# Designing an antibody against a DUF2577 protein

The target is a DUF2577 domain-containing protein from Bacillota, and the sequence used may cover just one domain.

Target sequence: MADLVEALKQLSAETGAGLNPVIIATGVVVSVDPLKIQIDQKTTLLELMLRLTNAVKDHTTEVVIPPVVDSNGDYSSGTYTITIKNGLKIGESVFMIRDQGGQKYTVIDRT

The binder is an antibody Fv, with heavy and light variable domains.

Starting design: VH: QVQLVQSGPEVKKPGTSMKISCKASGFDFSKHDMQWVRQARGQRLEWIGWINKNKRFTNYAQKFQERVTITRDMSTSTAYMELSSLRSEDTAVYYCAAMDSKRGLAAYWGQGTLVTVSS VL: DIQMTQSPSSLSASVGDRVTITCRASQSISDYLNWYQQKPGRAPKLLIYAAFNLQSGVPSRFSGSGSGTDFTLTISSLQPEDFATYYCQQQSEIPATFGQGTKLEIK

Co-folded model of the target and the binder:
């Protein structure tokens, strides 16, 4: 009765795990070029297993500076390209999403 | 005020172990990785290893992998480094450092602990 | 491990001199290079991070440059308090190795 319910819960959990579901994982950066992220004492993810969001890599973006009038009365505004220096450093902790199937991890942000 | 205070100097015989403490005050210890570095007389600084802020990860230079253990105690804001099977070439000043949580830089350093290994 | 080689190993200079110290990495470390100053009996002090950024409280006479494998620390006008040993450190991968140091002495 209660023991049967617990057995059914256990079987359901084990079946779900065997499908390699999407999970949240944490890790620490141990190399930045090539990128390597350690997820436990035995396992290190290599660059081929990783995708990076812009939150954790250097990237460019465009910014629009609002119109201003200078001291001569001249109108100026513009779109500028800037570099965001978000590259990971050794020792940083990250959280990641492991894709279904367990072959790829997306590094979302620092923790 | 930010401070890292290390345990005092030690004189050890070859084959024994030593353990240095590094007590933090004036900042949130739980948000900083801790690293250990040593320097023998007249030699370069040598990176030993670190422990991540959440205690989940330790990493050691391969030279020390078999002999070093780095730990931390969040309740006392103290980091520890233990080195076993001491040899005379382990004679050095040992430093702890706290990594800046924003930039990952060794912003805060302990005063150093001299460990002398002699028979 | 990434090996860091500094040049020169030692250097004599006078107050007011311009001084240049170089550091070479055995493989590209992009701009993940720090510079430290160490005086006898003291812990190292961070001067420059990410190759050219001054740490807070460091005088503007200190500057850094370089990327990839070759890096330079420059002191534009040497002051008496600048006589010390200088170390580079890579932060591209663990172990975060240091150079052998450059001892700057008064002439």
């Amino acid at each position: 009765m209660a023991d049967l319910v617990e057995a059914l819960k256990q079987l359901s959990a084990e079946t779900g795990a065997g499908l390699n579901p999407v999970i949240i994982a944490t890790g620490v950066v141990v190399s930045v070029d090539p990128l390597k992220i350690q997820i436990d004492q035995k396992t290190t993810l290599l660059e081929l297993m990783l995708r990076l969001t812009n939150a954790v890599k250097d990237h460019t973006t465009e910014v629009v500076i609002p119109p201003v009038v200078d001291s001569n009365g001249d109108y100026s505004s513009g779109t500028y390209t800037i570099t965001i220096k978000n590259g990971l450093k050794i020792g940083e902790s990250v959280f990641m999403i492991r894709d279904q199937g367990g072959q790829k991890y997306t590094v979302i942000d620092r923790t | 005020q930010v401070q890292l205070v290390q345990s005092g100097p030690e004189v050890k015989k070859p084959g024994t172990s030593m353990k240095i403490s590094c007590k933090a005050s004036g900042f949130d210890f739980s948000k900083h990785d801790m690293q250990w570095v040593r320097q023998a007389r007249g030699q370069r600084l040598e990176w030993i290893g670190w422990i991540n802020k959440n205690k989940r990860f330790t990493n050691y230079a391969q030279k020390f992998q078999e002999r070093v253990t780095i730990t931390r105690d969040m309740s006392t804001s103290t980091a520890y480094m233990e080195l076993s099977s001491l040899r005379s070439e382990d004679t050095a000043v040992y430093y702890c450092a706290a990594m800046d949580s924003k930039r990952g830089l060794a912003a805060y350093w302990g005063q150093g602990t001299l460990v002398t290994v002699s028979s | 491990d990434i090996q860091m080689t500094q040049s020169p190993s030692s250097l004599s200079a006078s107050v007011g001199d311009r001084v240049t110290i170089t550091c070479r990495a055995s493989q590209s470390i992009s701009d993940y290079l720090n510079w430290y100053q160490q005086k006898p009996g003291r812990a190292p002090k961070l001067l420059i991070y990410a190759a050219f950024n001054l740490q807070s409280g460091v005088p503007s006479r200190f500057s850094g440059s370089g990327s990839g494998t070759d890096f330079t620390l420059t002191i534009s006008s040497l002051q008496p308090e600048d006589f010390a040993t200088y170390y580079c450190q890579q932060q591209s991968e663990i172990p975060a190795t240091f150079g052998q140091g450059t001892k700057l002495e008064i002439k």

The site combines strand residues, including target V28 to S31, Q38 to D40 and G91 to S93, with loop residues such as V32, Q41 and I90. Numbering is sequential along each chain, and binder residues are labeled heavy or light. All structures and effects on binding are computed, and none has been tested experimentally.

At the start, CDR-H2 spans much of the site: heavy W50 rests on target I90 and G91, while heavy N52, T58 and N59 hydrogen-bond to target S93, Q41 and Q38, respectively. In CDR-L3, light S92 and I94 make backbone-to-backbone hydrogen bonds with target V32 and V30. The starting design is the initial running best.

## 1. Heavy F57E and light S92N

With heavy F57E and light S92N, predicted affinity falls. Heavy F57 lies against target V28, Q38, I39 and D40, and light S92 pairs with the target backbone. The mutant cannot be placed reliably, so its contacts are unknown. Glutamate may be a poor match near the acidic D40, but the starting design stays either way.

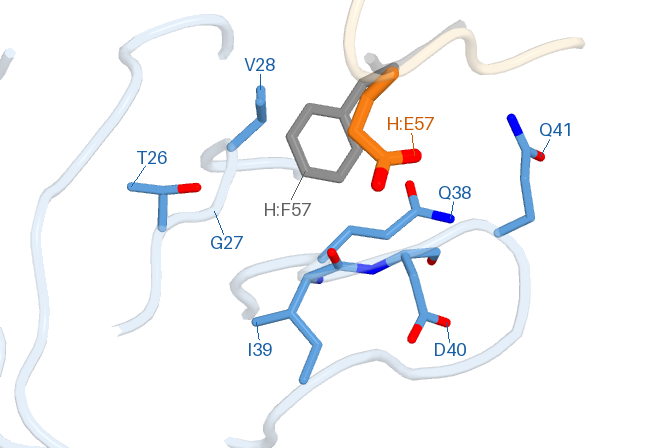
Heavy F57E near target V28 and Q38 to Q41, with the old side chain gray, the new one orange and target residues blue. Each close-up shows one of several predicted models, with close polar atoms joined by dashes; a bond that most other predictions lack is treated as absent in the text.

## 2. Heavy W50L/T58Y

Heavy W50L/T58Y ranks lower than the starting design and is dropped. Again, no dependable pose emerges. Leucine offers less surface than the tryptophan covering target I90 and G91, and tyrosine is much larger than the threonine bonded to target Q41. Either could be responsible.

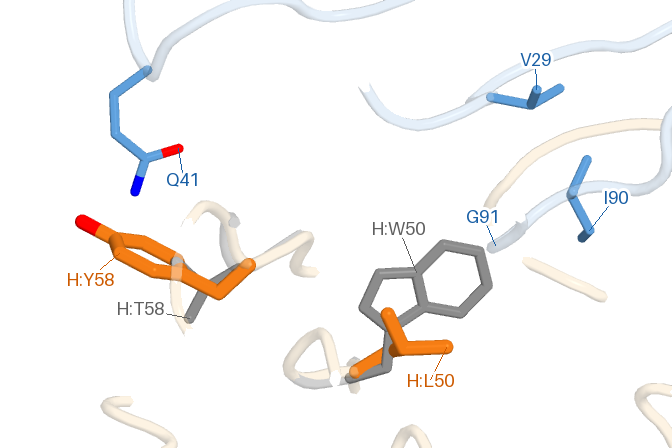
Heavy W50L/T58Y, laid onto the earlier design's pose, with target V29, Q41, I90 and G91.

## 3. Heavy F57Y and light Y32F

Predicted affinity decreases with heavy F57Y and light Y32F. One change adds a hydroxyl to the ring lying on target V28 and Q38 to D40. The other removes the hydroxyl from a tyrosine that touches target V32 and hydrogen-bonds to the L88 backbone. The new pose is too uncertain to interpret, and neither change is kept.

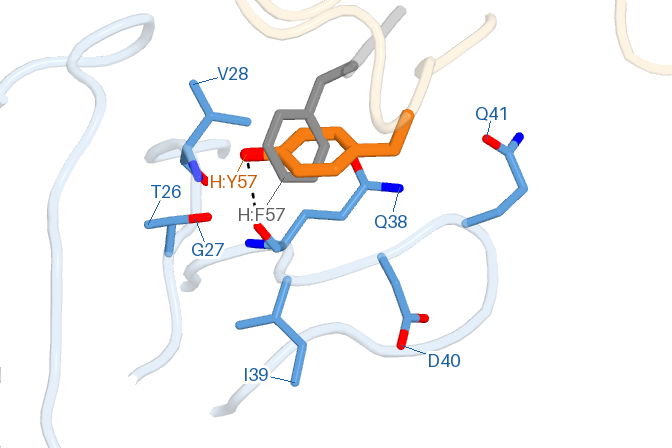
Heavy F57Y beside target T26 to V28 and Q38 to Q41.

## 4. Heavy F57L/M99F

For heavy F57L/M99F, predicted affinity rises sharply. Heavy L57 retains contact with target V28, Q38 and D40, though not I39. In CDR-H3, heavy M99 has no persistent contact, whereas F99 packs against target I90, a natural partner for a nonpolar ring.

Heavy N52 and K53 also gain hydrogen bonds to the target G91 backbone, and heavy S101 settles against that glycine. The two changes may together seat the heavy chain better. This mutant becomes the running best.

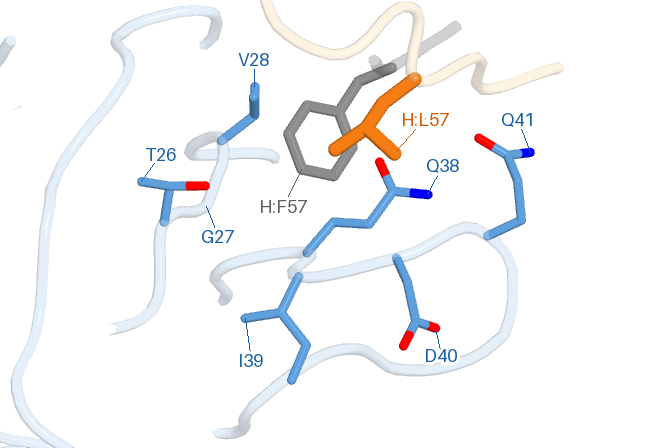
Heavy F57L with target T26 to V28 and Q38 to Q41.

## 5. Heavy S101N and light Y32F/S92G

Heavy S101N with light Y32F/S92G is computed to be strongly unfavorable. Heavy S101 touches target G91 and E92 and bonds to the G91 backbone, but the larger asparagine holds no lasting contact. Light F32 keeps target V32 and adds K89, yet loses the bond to L88. Light G92 preserves its backbone pairing. The lost contacts plausibly explain the decline, and the running best stands.

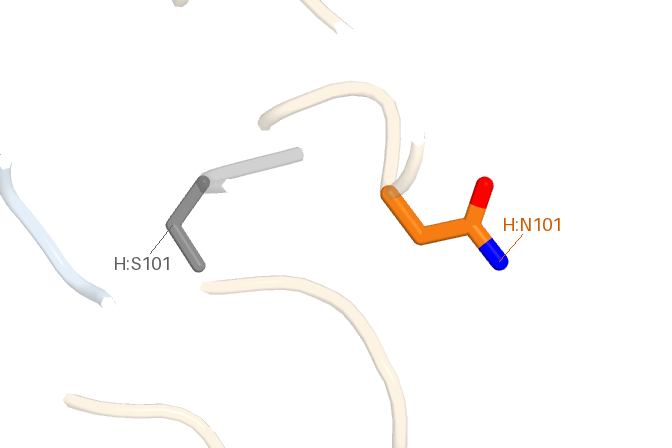
Heavy S101N, with the old binder laid onto the new pose and no target residue near enough to draw.

## 6. Heavy D33N and light S92L/I94L

Predicted affinity increases with heavy D33N and light S92L/I94L. Heavy D33 only grazes target G91, while N33 hydrogen-bonds to its backbone, perhaps because an amide can donate a bond where a carboxylate cannot. Light L92 keeps its backbone bond to target V32 and adds nonpolar packing there. Light L94 engages target V30 just as isoleucine does.

Elsewhere, heavy N52 and K53 lose their bonds to target G91, heavy L57 reaches target I39, and heavy T58 gains a backbone bond with target Q38. All three changes join the running best.

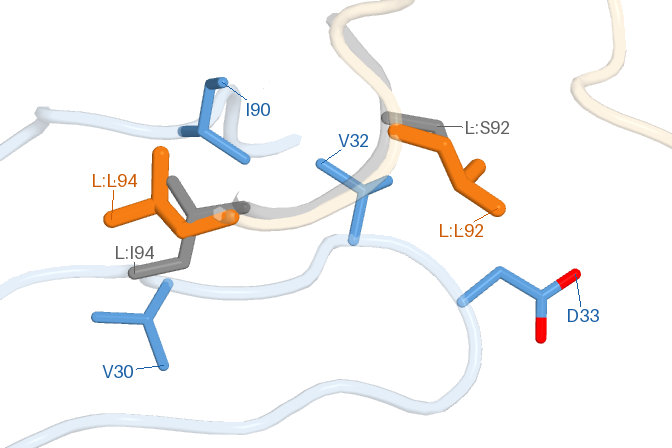
Light S92L/I94L with target V30, V32, D33 and I90.

## 7. Heavy R56P/L57R

Heavy R56P/L57R ranks far lower than the running best. Heavy position 56 only brushes target Q41, before and after. Heavy R57 keeps leucine's packing on target Q38 to D40, adds G27, and hydrogen-bonds to the backbone of T26 and I39. These contacts do not explain the result. Partly burying a charge or straining the loop with proline might, and the pair is discarded.

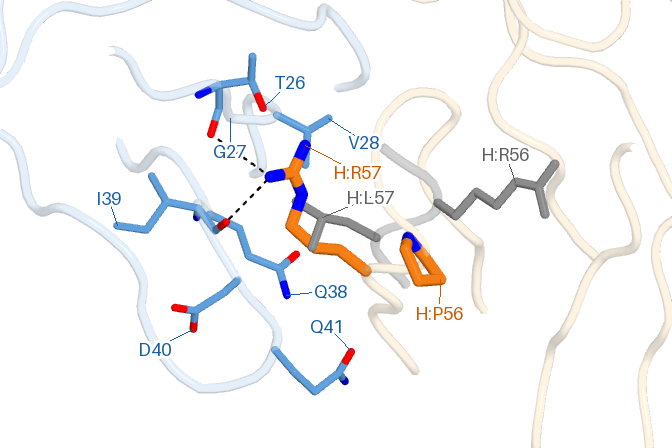
Heavy R56P/L57R near target T26 to V28 and Q38 to Q41.

## 8. Heavy S101A and light Q91T

The combination of heavy S101A and light Q91T is computed to be favorable. In the running best, heavy S101 makes only glancing contact with target E92, whereas alanine packs against both G91 and E92. Light T91 keeps glutamine's contact with target I90, and its shorter, branched side chain may suit that nonpolar neighbor. Both changes are carried forward, though their shares of the gain are unresolved.

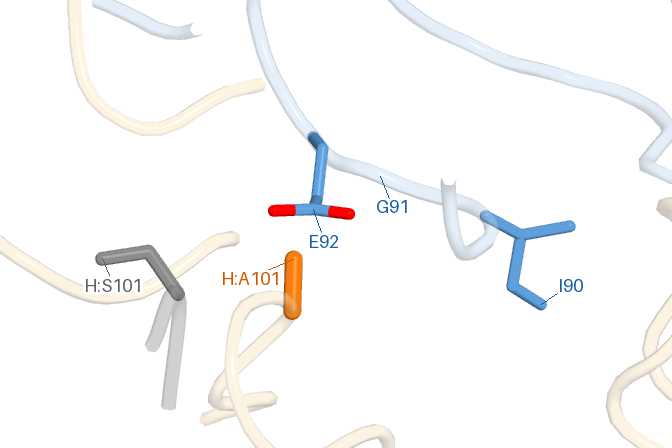
Heavy S101A beside target I90, G91 and E92.

## 9. Heavy L57F and light E93D

Predicted affinity is lower with heavy L57F and light E93D. The restored phenylalanine touches the same target residues as leucine, and light D93 adds a hydrogen bond to its existing contact with target S31. Heavy N52 and light L94 gain contacts too, but heavy T58 loses its backbone bonds with target Q38 and Q41. The larger ring may shift that neighboring backbone. The running best is unchanged.

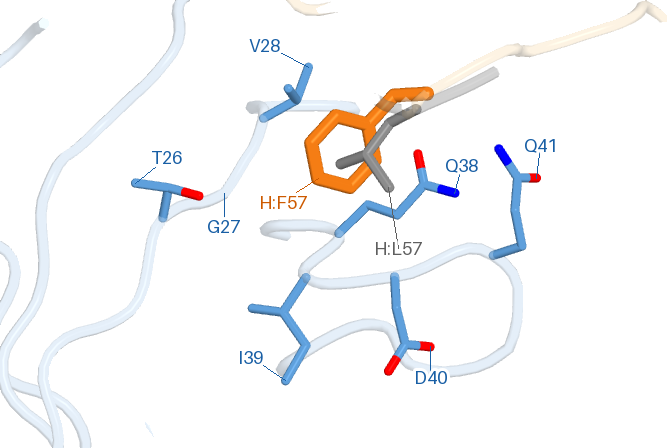
Heavy L57F against target T26 to V28 and Q38 to Q41.

## 10. Heavy N52K and light Y32D

With heavy N52K and light Y32D, predicted affinity falls steeply. Heavy K52 keeps contact with target V28 and adds a hydrogen bond to Q38. Light D32 trades packing on target V32 for a salt bridge to K89, which light D31 also engages.

Meanwhile, heavy K53, L57 and T58 lose contacts with target T111, I39 and Q38, respectively. Salt bridges must compete with water, and these apparently fail to offset the losses. Neither change is kept.

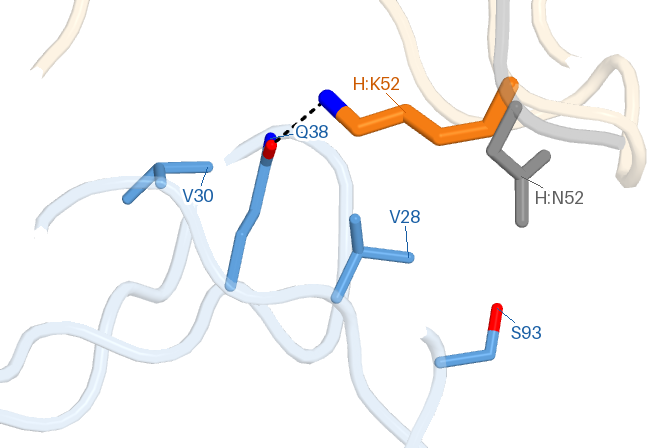
Heavy N52K among target V28, V30, Q38 and S93.

## 11. Heavy T58V/F99L

Heavy T58V/F99L is computed to be highly unfavorable and is set aside. Valine preserves the backbone bonds of heavy T58 but lacks the hydroxyl for its side-chain bond to target Q41. Heavy L99 no longer holds target I90 as phenylalanine does. Heavy A101 also leaves target G91 and E92, and heavy L57 leaves Q38, suggesting that both loops sit less snugly.

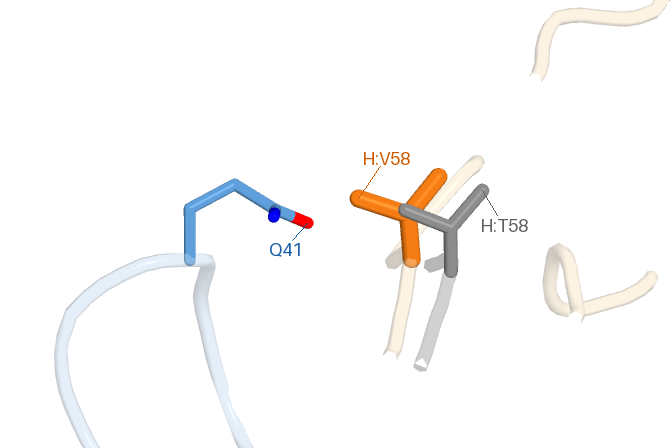
Heavy T58V next to target Q41.

## 12. Heavy N33D/A101L

Predicted affinity decreases greatly for heavy N33D/A101L. Restoring aspartate removes the hydrogen bond to the target G91 backbone. Heavy L101 still touches target G91 and E92, but heavy W50 loses I90, while light L92 picks up target D33. Leucine's bulk may displace the binder, although the lost bond could matter as much. The running best remains.

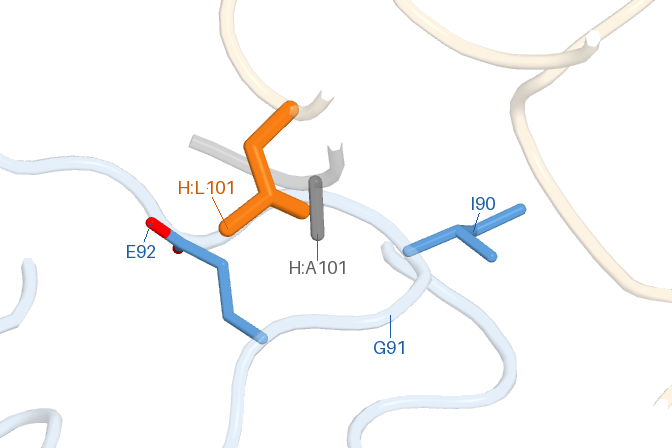
Heavy A101L with target I90, G91 and E92.

## 13. Heavy K55G/A101S

Heavy K55G/A101S leaves predicted affinity about the same. Neither lysine nor glycine at heavy position 55 contacts the target consistently. Heavy S101 packs like alanine and adds hydrogen bonds to the target I90 and G91 backbone. Both small residues seem to fit, with serine's bonds perhaps just repaying the cost of shedding water. The running best keeps lysine and alanine.

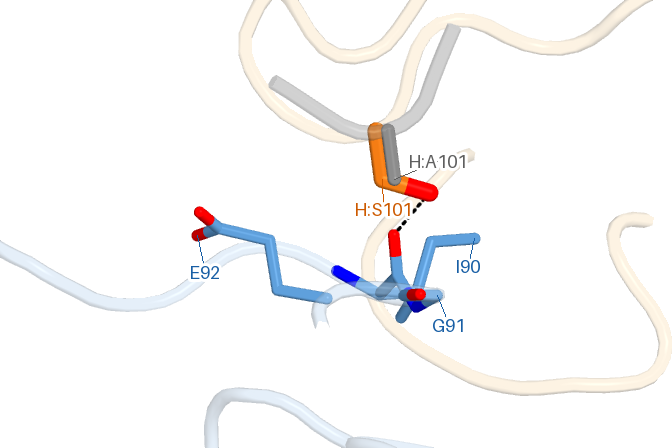
Heavy A101S alongside target I90, G91 and E92.

## 14. Heavy N59G/A101Y and light Q27P

Predicted affinity is much lower with heavy N59G/A101Y and light Q27P. Heavy G59 forfeits asparagine's bond to target Q38, while light position 27 has no regular contact in either form. Heavy Y101 extends alanine's packing to target I90 and bonds to its backbone, but heavy W50 and F99 both lose that isoleucine. The tyrosine may crowd out more useful partners. None of these changes is retained.

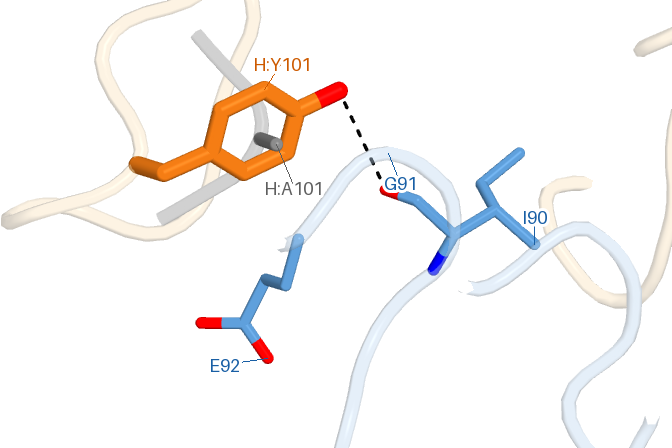
Heavy A101Y near target I90, G91 and E92.

## 15. Heavy F99V and light L92F

The mutant carrying heavy F99V and light L92F ranks much lower and is dropped. Heavy V99 loses the packing on target I90, probably because it is too short. Light F92 keeps leucine's contacts with target V32 and extends to D33, evidently without compensating.

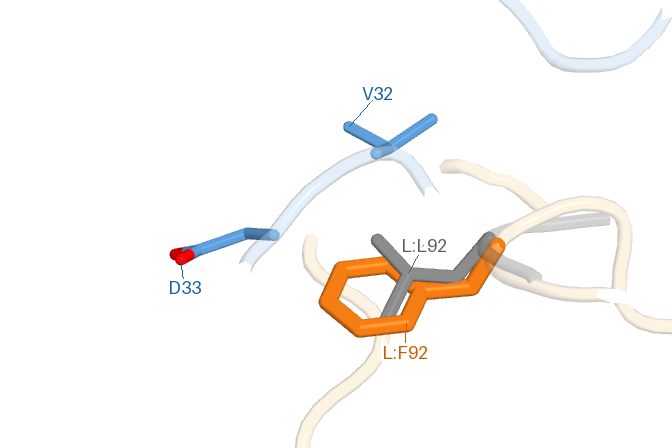
Light L92F beside target V32 and D33.

## The best design

Mutant 8 is the overall best, carrying heavy D33N/F57L/M99F/S101A and light Q91T/S92L/I94L. Its predicted affinity is far higher than that of the starting design, and its interface is modeled with confidence.

Final design: VH: QVQLVQSGPEVKKPGTSMKISCKASGFDFSKHNMQWVRQARGQRLEWIGWINKNKRLTNYAQKFQERVTITRDMSTSTAYMELSSLRSEDTAVYYCAAFDAKRGLAAYWGQGTLVTVSS VL: DIQMTQSPSSLSASVGDRVTITCRASQSISDYLNWYQQKPGRAPKLLIYAAFNLQSGVPSRFSGSGSGTDFTLTISSLQPEDFATYYCQQTLELPATFGQGTKLEIK

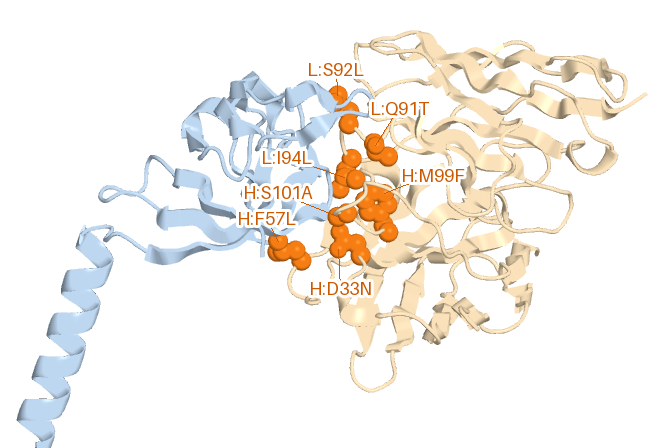
The final complex, with the target pale blue, the binder pale orange and side chains that differ from the start as orange spheres.

## What this target wants from a binder

Because every mutant combines changes, preferences at single positions are inferences. The predictions favor surrounding target I90 with heavy W50, heavy F99 and light T91. Beside it, target G91 and E92 suit a hydrogen-bonding amide at heavy 33 and a small alanine or serine at heavy 101.

Along target Q38 to Q41, they favor leucine at heavy 57, with heavy T58 and N59 supplying hydrogen bonds. Target V30 and V32 suit the backbone pairing and nonpolar side chains of light L94 and L92, supported by light Y32.

The predictions argue against bulk at heavy 101, smaller aliphatic residues at heavy 99, and charges at heavy 33, 52 and 57 or light 32. Extra hydrogen bonds and salt bridges are not expected to help when they come at the expense of this close fit.